Mutating a minibinder against glutaredoxin

The target was glutaredoxin from Gammaproteobacteria.

Target sequence: MNEVVIFTTRWCPFCIRAKALLDRKAVVYQEVAVDGDAAMRQEMAEAAGATSVPQIWIGGQHIGGCDQLYGLERSGGLDPLLAC

Starting binder sequence: GPNDFLTEENREKWAEVEEVFERNPEAAELMEKAMNELLAQVEGEIDDEEVLDAAIAKLIKIGFQIYEAVKAAEQQ

In silico complex, binder last:
């Protein structure tokens, strides 16, 4: 099973939406909260090429944010990535 | 599509909303209470994407409303 990492903030509704999909699929993910941590948020932004949360990696592959995760699920691409 | 509140502009603006919550404990408490109450209301239906997206859109709207109220108060 590939490792899943999601960067979040505690009041972000988009993060709730992304986690809801992962929870439905019974995915065990590492949540990295960046609330009040400017250095960590900057590291996320540089690695993701985007400043918004959430940002998701699966097996080291950057997926993007909430919309990209849901798009991947709808296209049938998410389960194969999780299983590798 | 889904929800107009899930736009790129709103995602970028949300960082400013969160900054307000970081420095204003009353605002943060209001947002957290709204999140808990609304998510509890839809708990049994959260697997329905339409129900989930409607809840998320409402939370985004509430967050912006709290943000605007704090910004207005700070300008006095």
């Amino acid at each position: 099973m590939n490792e899943v990492v999601i960067f979040t903030t505690r009041w972000c509704p988009f993060c709730i939406r992304a986690k809801a999909l992962l929870d439905r699929k019974a995915v065990v993910y590492q949540e990295v909260a960046v609330d009040g941590d400017a250095a960590m948020r900057q590291e996320m932004a540089e690695a993701a090429g985007a400043t918004s949360v959430p940002q998701i990696w699966i097996g080291g592959q950057h997926i993007g944010g909430c919309d990209q995760l849901y798009g991947l699920e709808r296209s049938g691409g998410l389960d194969p990535l999780l299983a590798c | 599509g889904p929800n107009d509140f899930l736009t790129e502009e709103n995602r970028e603006k949300w960082a400013e909303v969160e900054e307000v919550f970081e420095r204003n404990p009353e605002a943060a408490e209001l947002m957290e209470k709204a999140m808990n109450e609304l998510l509890a209301q839809v708990e049994g239906e959260i697997d329905d994407e339409e129900v989930l997206d409607a809840a998320i859109a409402k939370l985004i709207k509430i967050g912006f409303q709290i943000y605007e109220a704090v910004k207005a108060a700070e300008q006095q």

All structures and binding changes described here were computational predictions, not experimental observations.

In round one, phenylalanine in place of Leu6 and alanine in place of Leu39 had little effect on predicted target engagement, so the starting design stayed. In a binder loop, Leu6 had rested against the target's Phe14, whereas the new ring lay against its Arg17. On helix 2, the short alanine lost contact with the target's Ile16. The mutations may have been harmless individually or may have offset each other.

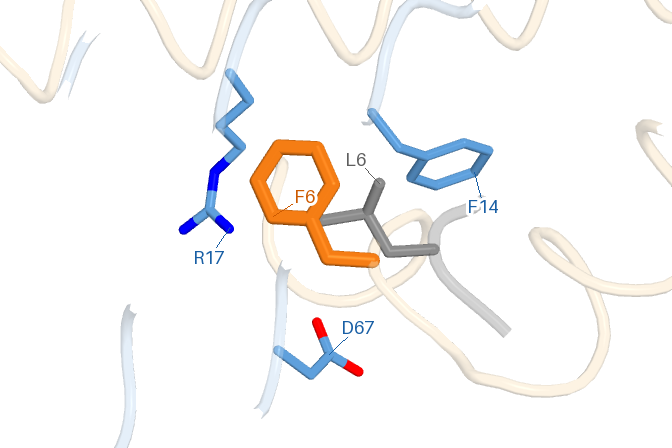
Phenylalanine (new, orange) in place of Leu6 (old, gray), with target residues Phe14, Arg17 and Asp67 in blue. In every panel, a dashed line is a polar contact in that particular model; only those that persist from model to model count as bonds in the text.

Round two brought glutamine in place of Ala15 and phenylalanine in place of Glu18, which together improved predicted binding and were carried forward. On helix 1, Glu18 had hydrogen-bonded to the target's Thr9 and paired with its Arg41. Phenylalanine instead nestled among the target's Trp11, Thr51, Ser52 and Val53, while binder position 15 remained peripheral. Burying a ring beside tryptophan plausibly outweighed the lost polar bonds, although neither mutation was tested alone.

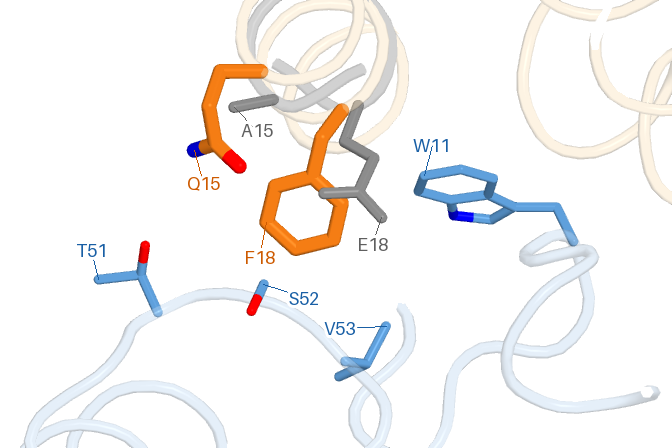
Phenylalanine in place of Glu18 and glutamine in place of Ala15, with target residues Trp11, Thr51, Ser52 and Val53.

In round three, glutamate in place of Arg11 was predicted to make the binder stick far more tightly, and it was kept. This helix 1 arginine had no lasting target contact in the preceding design. Glutamate settled against the target's Phe14, Gly65 and Cys66 and hydrogen-bonded to the backbone of Cys66 and Asp67. Those two residues begin a target helix, where exposed backbone NH groups typically welcome a negative charge, a likely reason for the gain.

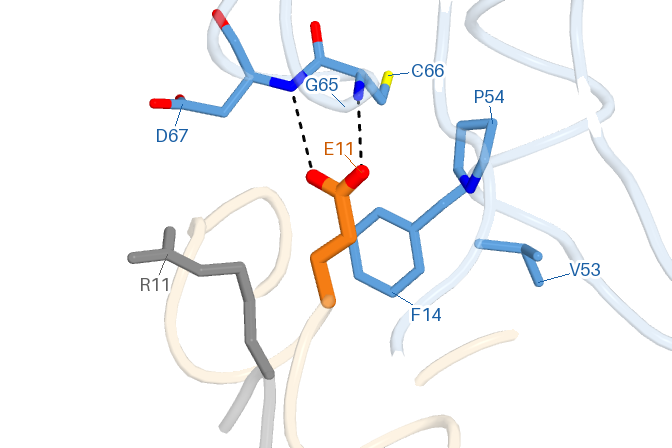
Glutamate in place of Arg11, with target residues including Phe14, Gly65, Cys66 and Asp67.

In round four, with methionine in place of Ile60, the modelled interface was far less stable, and the mutation was dropped. Both side chains reached from helix 3 to the target's Pro13 and Phe14, so their own contacts did not explain the difference. Nearby, the binder's Trp14 lost the target's Phe14, and its Met31 lost Pro13, hinting that a longer, flexible chain disturbed the fit.

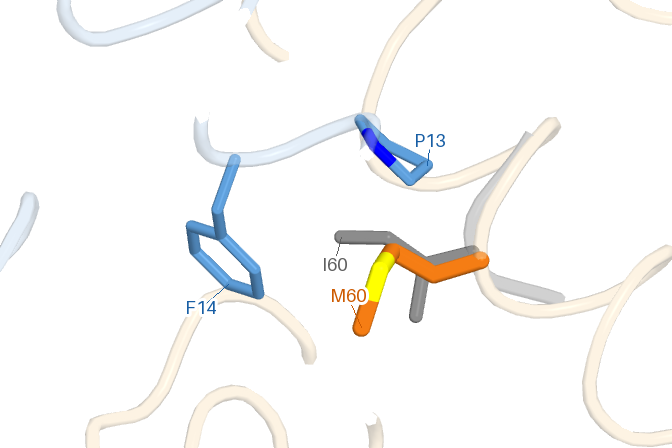
Methionine in place of Ile60, with target residues Pro13 and Phe14.

In round five, the predicted affinity with proline in place of Glu8 and glycine in place of Ala28 came out about even with the best design so far, and neither was kept. On helix 1, proline removed a negative charge near the target's Asp67 but also a hydrogen bond to its Gln68. On helix 2, glycine exchanged alanine's nonpolar contact with the target's Trp11 for a backbone hydrogen bond.

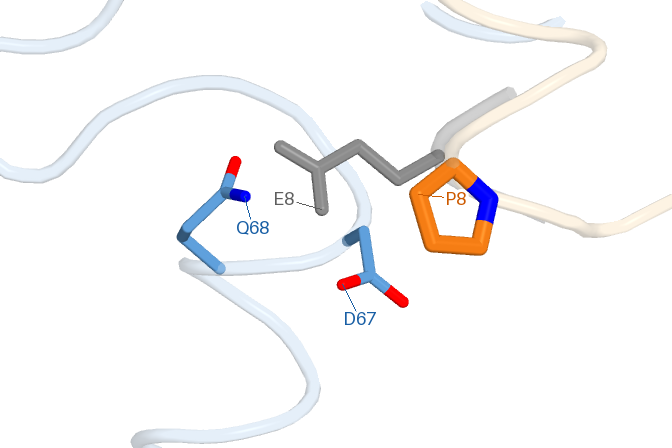
Proline in place of Glu8, with target residues Asp67 and Gln68.

Carrying lysine in place of Glu12 in round six, the binder was expected to bind like the best design so far, which stood. Either residue on helix 1 only grazed the target's Ser52, probably too little involvement for a charge reversal to matter.

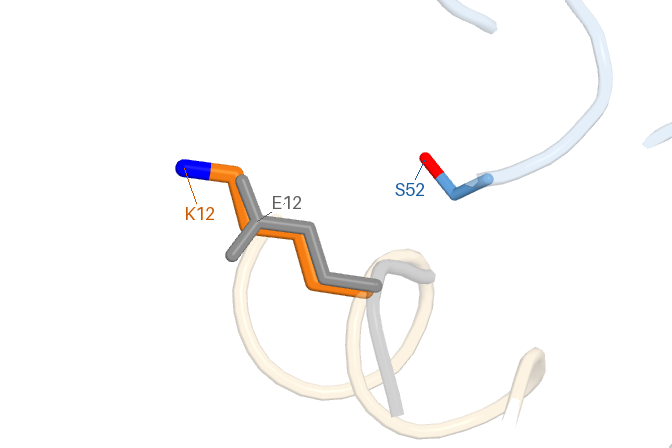
Lysine in place of Glu12, with target residue Ser52.

In round seven, methionine in place of Ala28 reduced predicted target engagement and was discarded. Like alanine, it touched the target's Trp11, but the binder's Met31 and Asp47 lost their respective contacts with the target's Pro13 and Arg24. The extra bulk may have nudged the binder out of position.

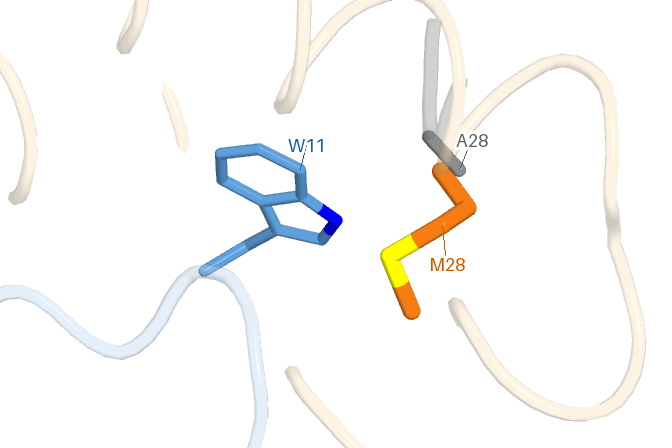
Methionine in place of Ala28, with target residue Trp11.

Round eight brought phenylalanine in place of Glu11 and valine in place of Glu32, which worsened predicted binding and were set aside. Phenylalanine could not reproduce glutamate's hydrogen bonds to the target backbone and found no steady partner. On helix 2, valine touched the target's Arg10 and Trp11 but gave up the salt bridge to Arg10. Either polar loss could have contributed.

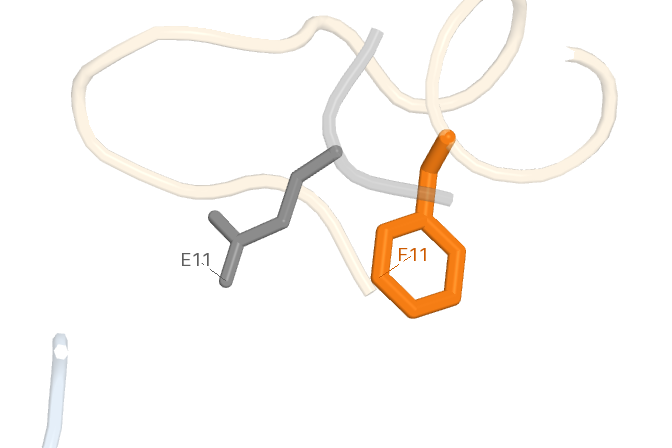
Phenylalanine in place of Glu11, with no target residue near enough to draw.

In round nine, phenylalanine in place of Ala28 and aspartate in place of Glu49 were predicted to make the binder stick far less tightly, and both were dropped. The new ring met the target's Arg10 and Trp11, while the binder's Phe18 lost Trp11 and its Glu32 lost the bridge to Arg10. On helix 3, the shorter aspartate still paired with the target's Arg24 but no longer reached its Tyr70. Crowding at binder position 28 would agree with the methionine result, though aspartate may have shared the blame.

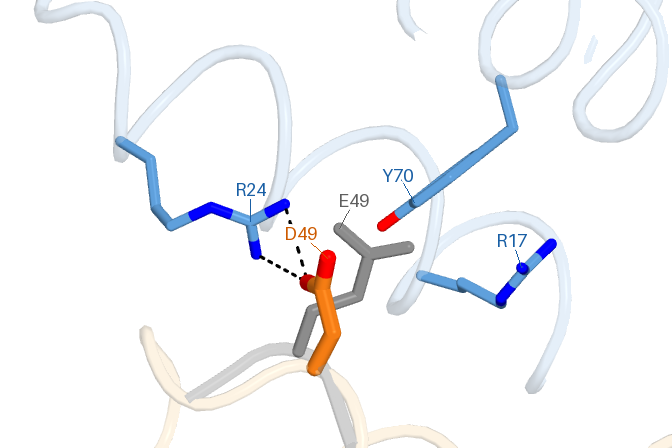
Aspartate in place of Glu49, with target residues Arg17, Arg24 and Tyr70.

In round ten, with glycine in place of Ala28 alone, the modelled interface was about as stable as before, and alanine stayed. A backbone hydrogen bond to the target's Trp11 again replaced the methyl group's contact. Taken together, the variants suggested that this position mainly needed to be small.

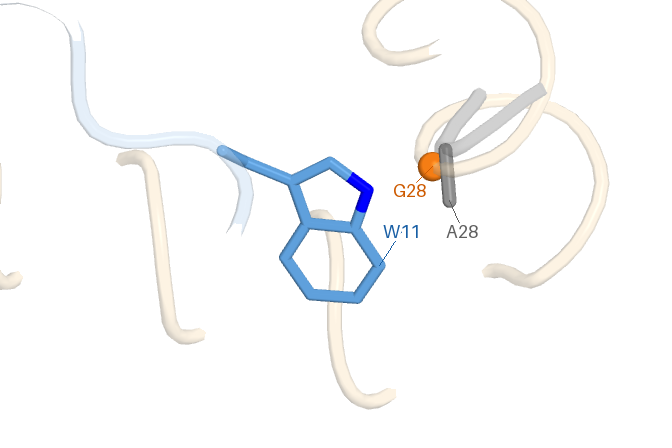
Glycine in place of Ala28, with target residue Trp11.

In round eleven, the predicted affinity with isoleucine in place of Glu8 and arginine in place of Ile56 came out far behind, and the pair was rejected. The variant could not be placed reliably on the target, so its contacts were unknown. On helix 3, Ile56 had fitted among the target's Pro13, Ile16 and Arg17. A long, positive side chain would probably suit neither that nonpolar surface nor the neighboring arginine, but its effect was not isolated.

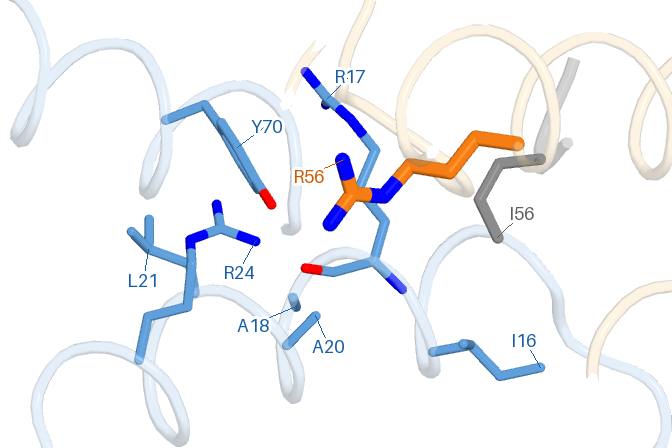
Arginine in place of Ile56, overlaid on the earlier design's pose, with target residues including Ile16, Arg17 and Ala20.

Carrying aspartate in place of Glu11 and methionine in place of Glu12 in round twelve, the binder was expected to bind far worse, so neither was kept. Aspartate still touched the target's Phe14 but lost the backbone hydrogen bonds to its Cys66 and Asp67. Methionine made no lasting contact, at a marginal position that had tolerated lysine. The likelier cause was therefore aspartate, which has glutamate's charge but is one carbon shorter.

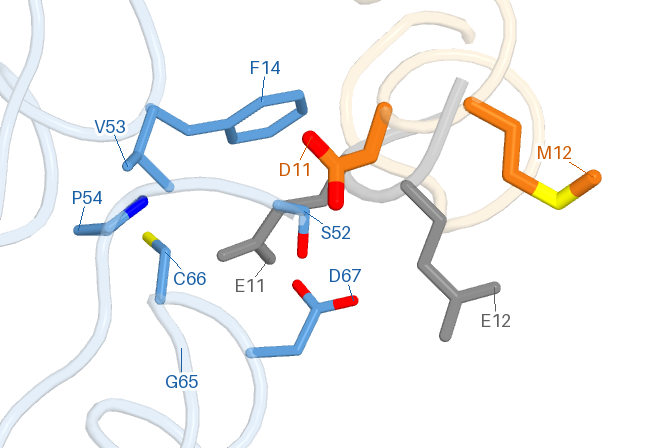
Aspartate in place of Glu11 and methionine in place of Glu12, with target residues including Phe14, Ser52, Cys66 and Asp67.

In round thirteen, valine in place of Glu22 and glutamine in place of Ile56 reduced predicted target engagement and were discarded. Position 22, on helix 1, only skimmed the target either way. Glutamine kept contact with the target's Pro13 and Ile16 but lost Arg17, and the binder's Met35 and Leu39 came away from Ile16. As with arginine, a polar residue seemed unsuited to position 56, though a second mutation again clouded the inference.

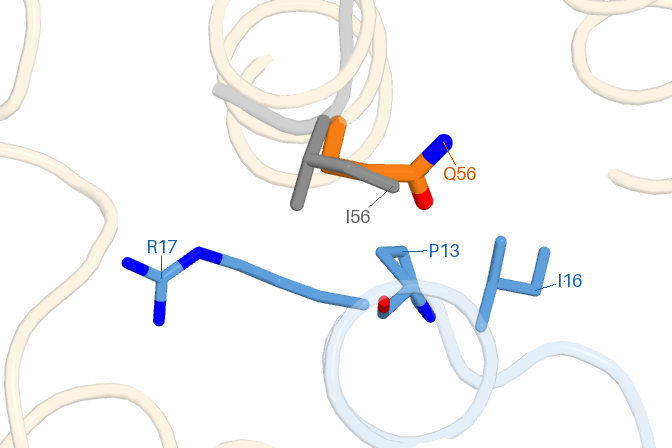
Glutamine in place of Ile56, with target residues Pro13, Ile16 and Arg17.

Round fourteen brought proline in place of Glu8 by itself, which left predicted binding about the same and was not adopted. Proline still touched the target's Asp67, and relief from charge repulsion there may have balanced the lost hydrogen bond to its Gln68.

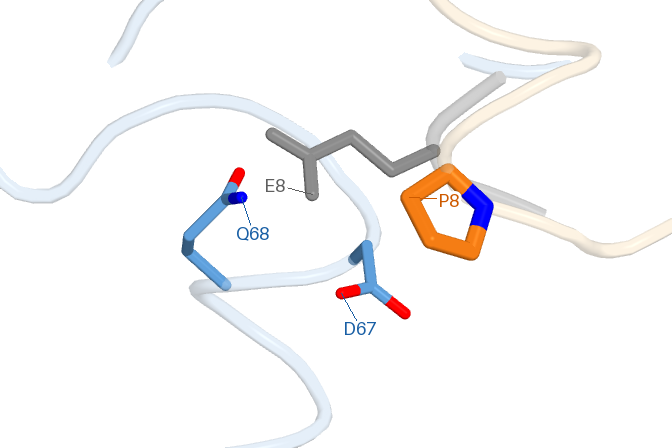
Proline in place of Glu8, with target residues Asp67 and Gln68.

In round fifteen, phenylalanine in place of Leu6 and valine in place of Ile46 were predicted to leave the binder sticking much as before, and neither was retained. Both loop positions kept their roles, with residue 6 lying against the target's Arg17 and residue 46 just brushing its Arg24. These sites apparently tolerated modest changes in nonpolar size.

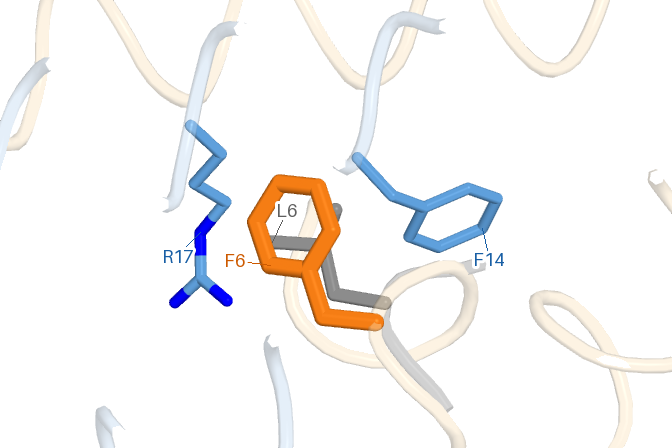
Phenylalanine in place of Leu6, with target residues Phe14 and Arg17.

In round sixteen, with alanine in place of Gln41, the modelled interface was about as stable as before, and glutamine stayed. Neither side chain at this helix 2 position engaged the target consistently, so there was presumably little to lose.

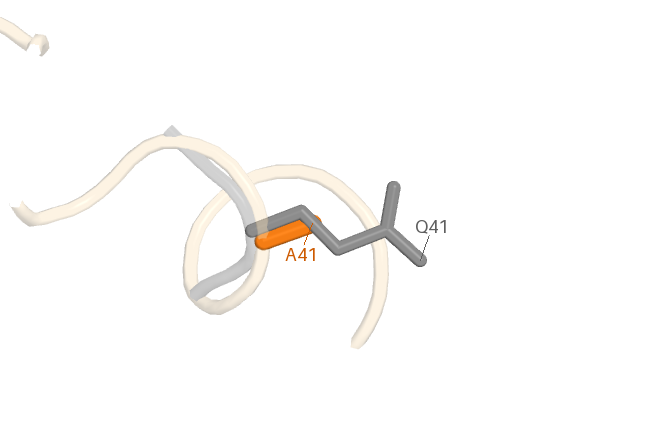
Alanine in place of Gln41, with no target residue near enough to draw.

In round seventeen, the predicted affinity with aspartate in place of Glu32 came out about even, and the best design so far stood. Aspartate preserved the salt bridge to the target's Arg10 and added a hydrogen bond to its Trp11, while the binder's Met35 lost the target's Ile16. Here the shorter acid seemed sufficient.

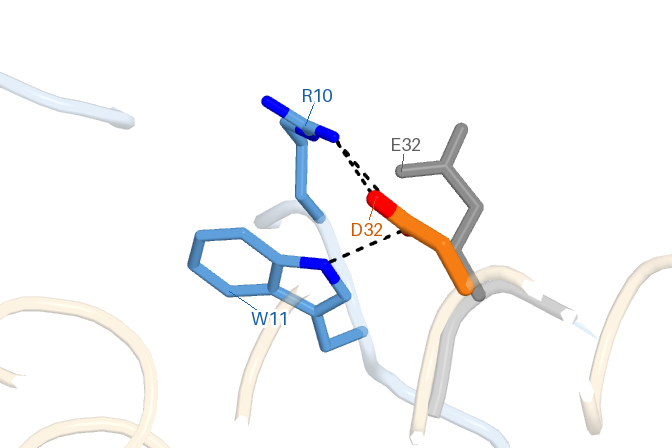
Aspartate in place of Glu32, with target residues Arg10 and Trp11.

The overall best design came from round three, with glutamate in place of Arg11, glutamine in place of Ala15 and phenylalanine in place of Glu18. It was predicted to bind far better than the start, through a confidently modelled interface.

Final binder sequence: GPNDFLTEENEEKWQEVFEVFERNPEAAELMEKAMNELLAQVEGEIDDEEVLDAAIAKLIKIGFQIYEAVKAAEQQ

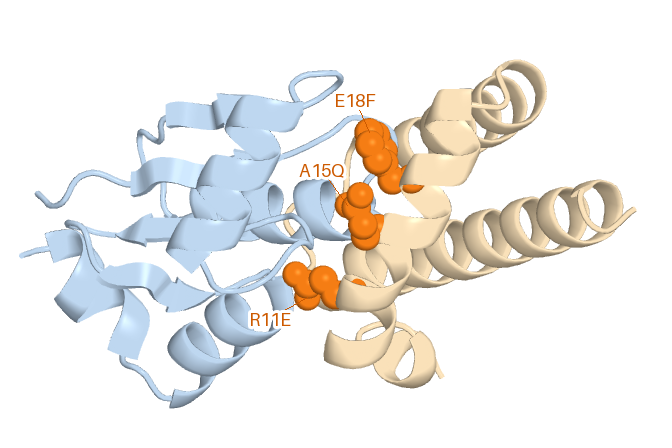
The whole final complex, with the target pale blue, the binder pale orange and the mutated side chains as orange spheres.

The predictions favored glutamate at binder position 11, apparently long enough to hydrogen-bond to the target backbone at Cys66 and Asp67. As a pair, they favored Phe18, finally lying against the target's Thr9 and Trp11, and Gln15, hydrogen-bonded to its Arg41. They also favored a small residue at binder position 28 and isoleucines at 56 and 60, covering the target's Pro13, Phe14 and Ile16. The binder's Trp14, Phe21, Met31, Met35 and Leu59 added nonpolar contacts but were never varied, while its acids at 32, 49 and 53 paired with the target's Arg10, Arg24 and Arg17, respectively. The predictions argued against bulk at position 28 and methionine at 60 and, from paired mutations, against polar residues at 56 and a shorter or nonpolar residue at 11.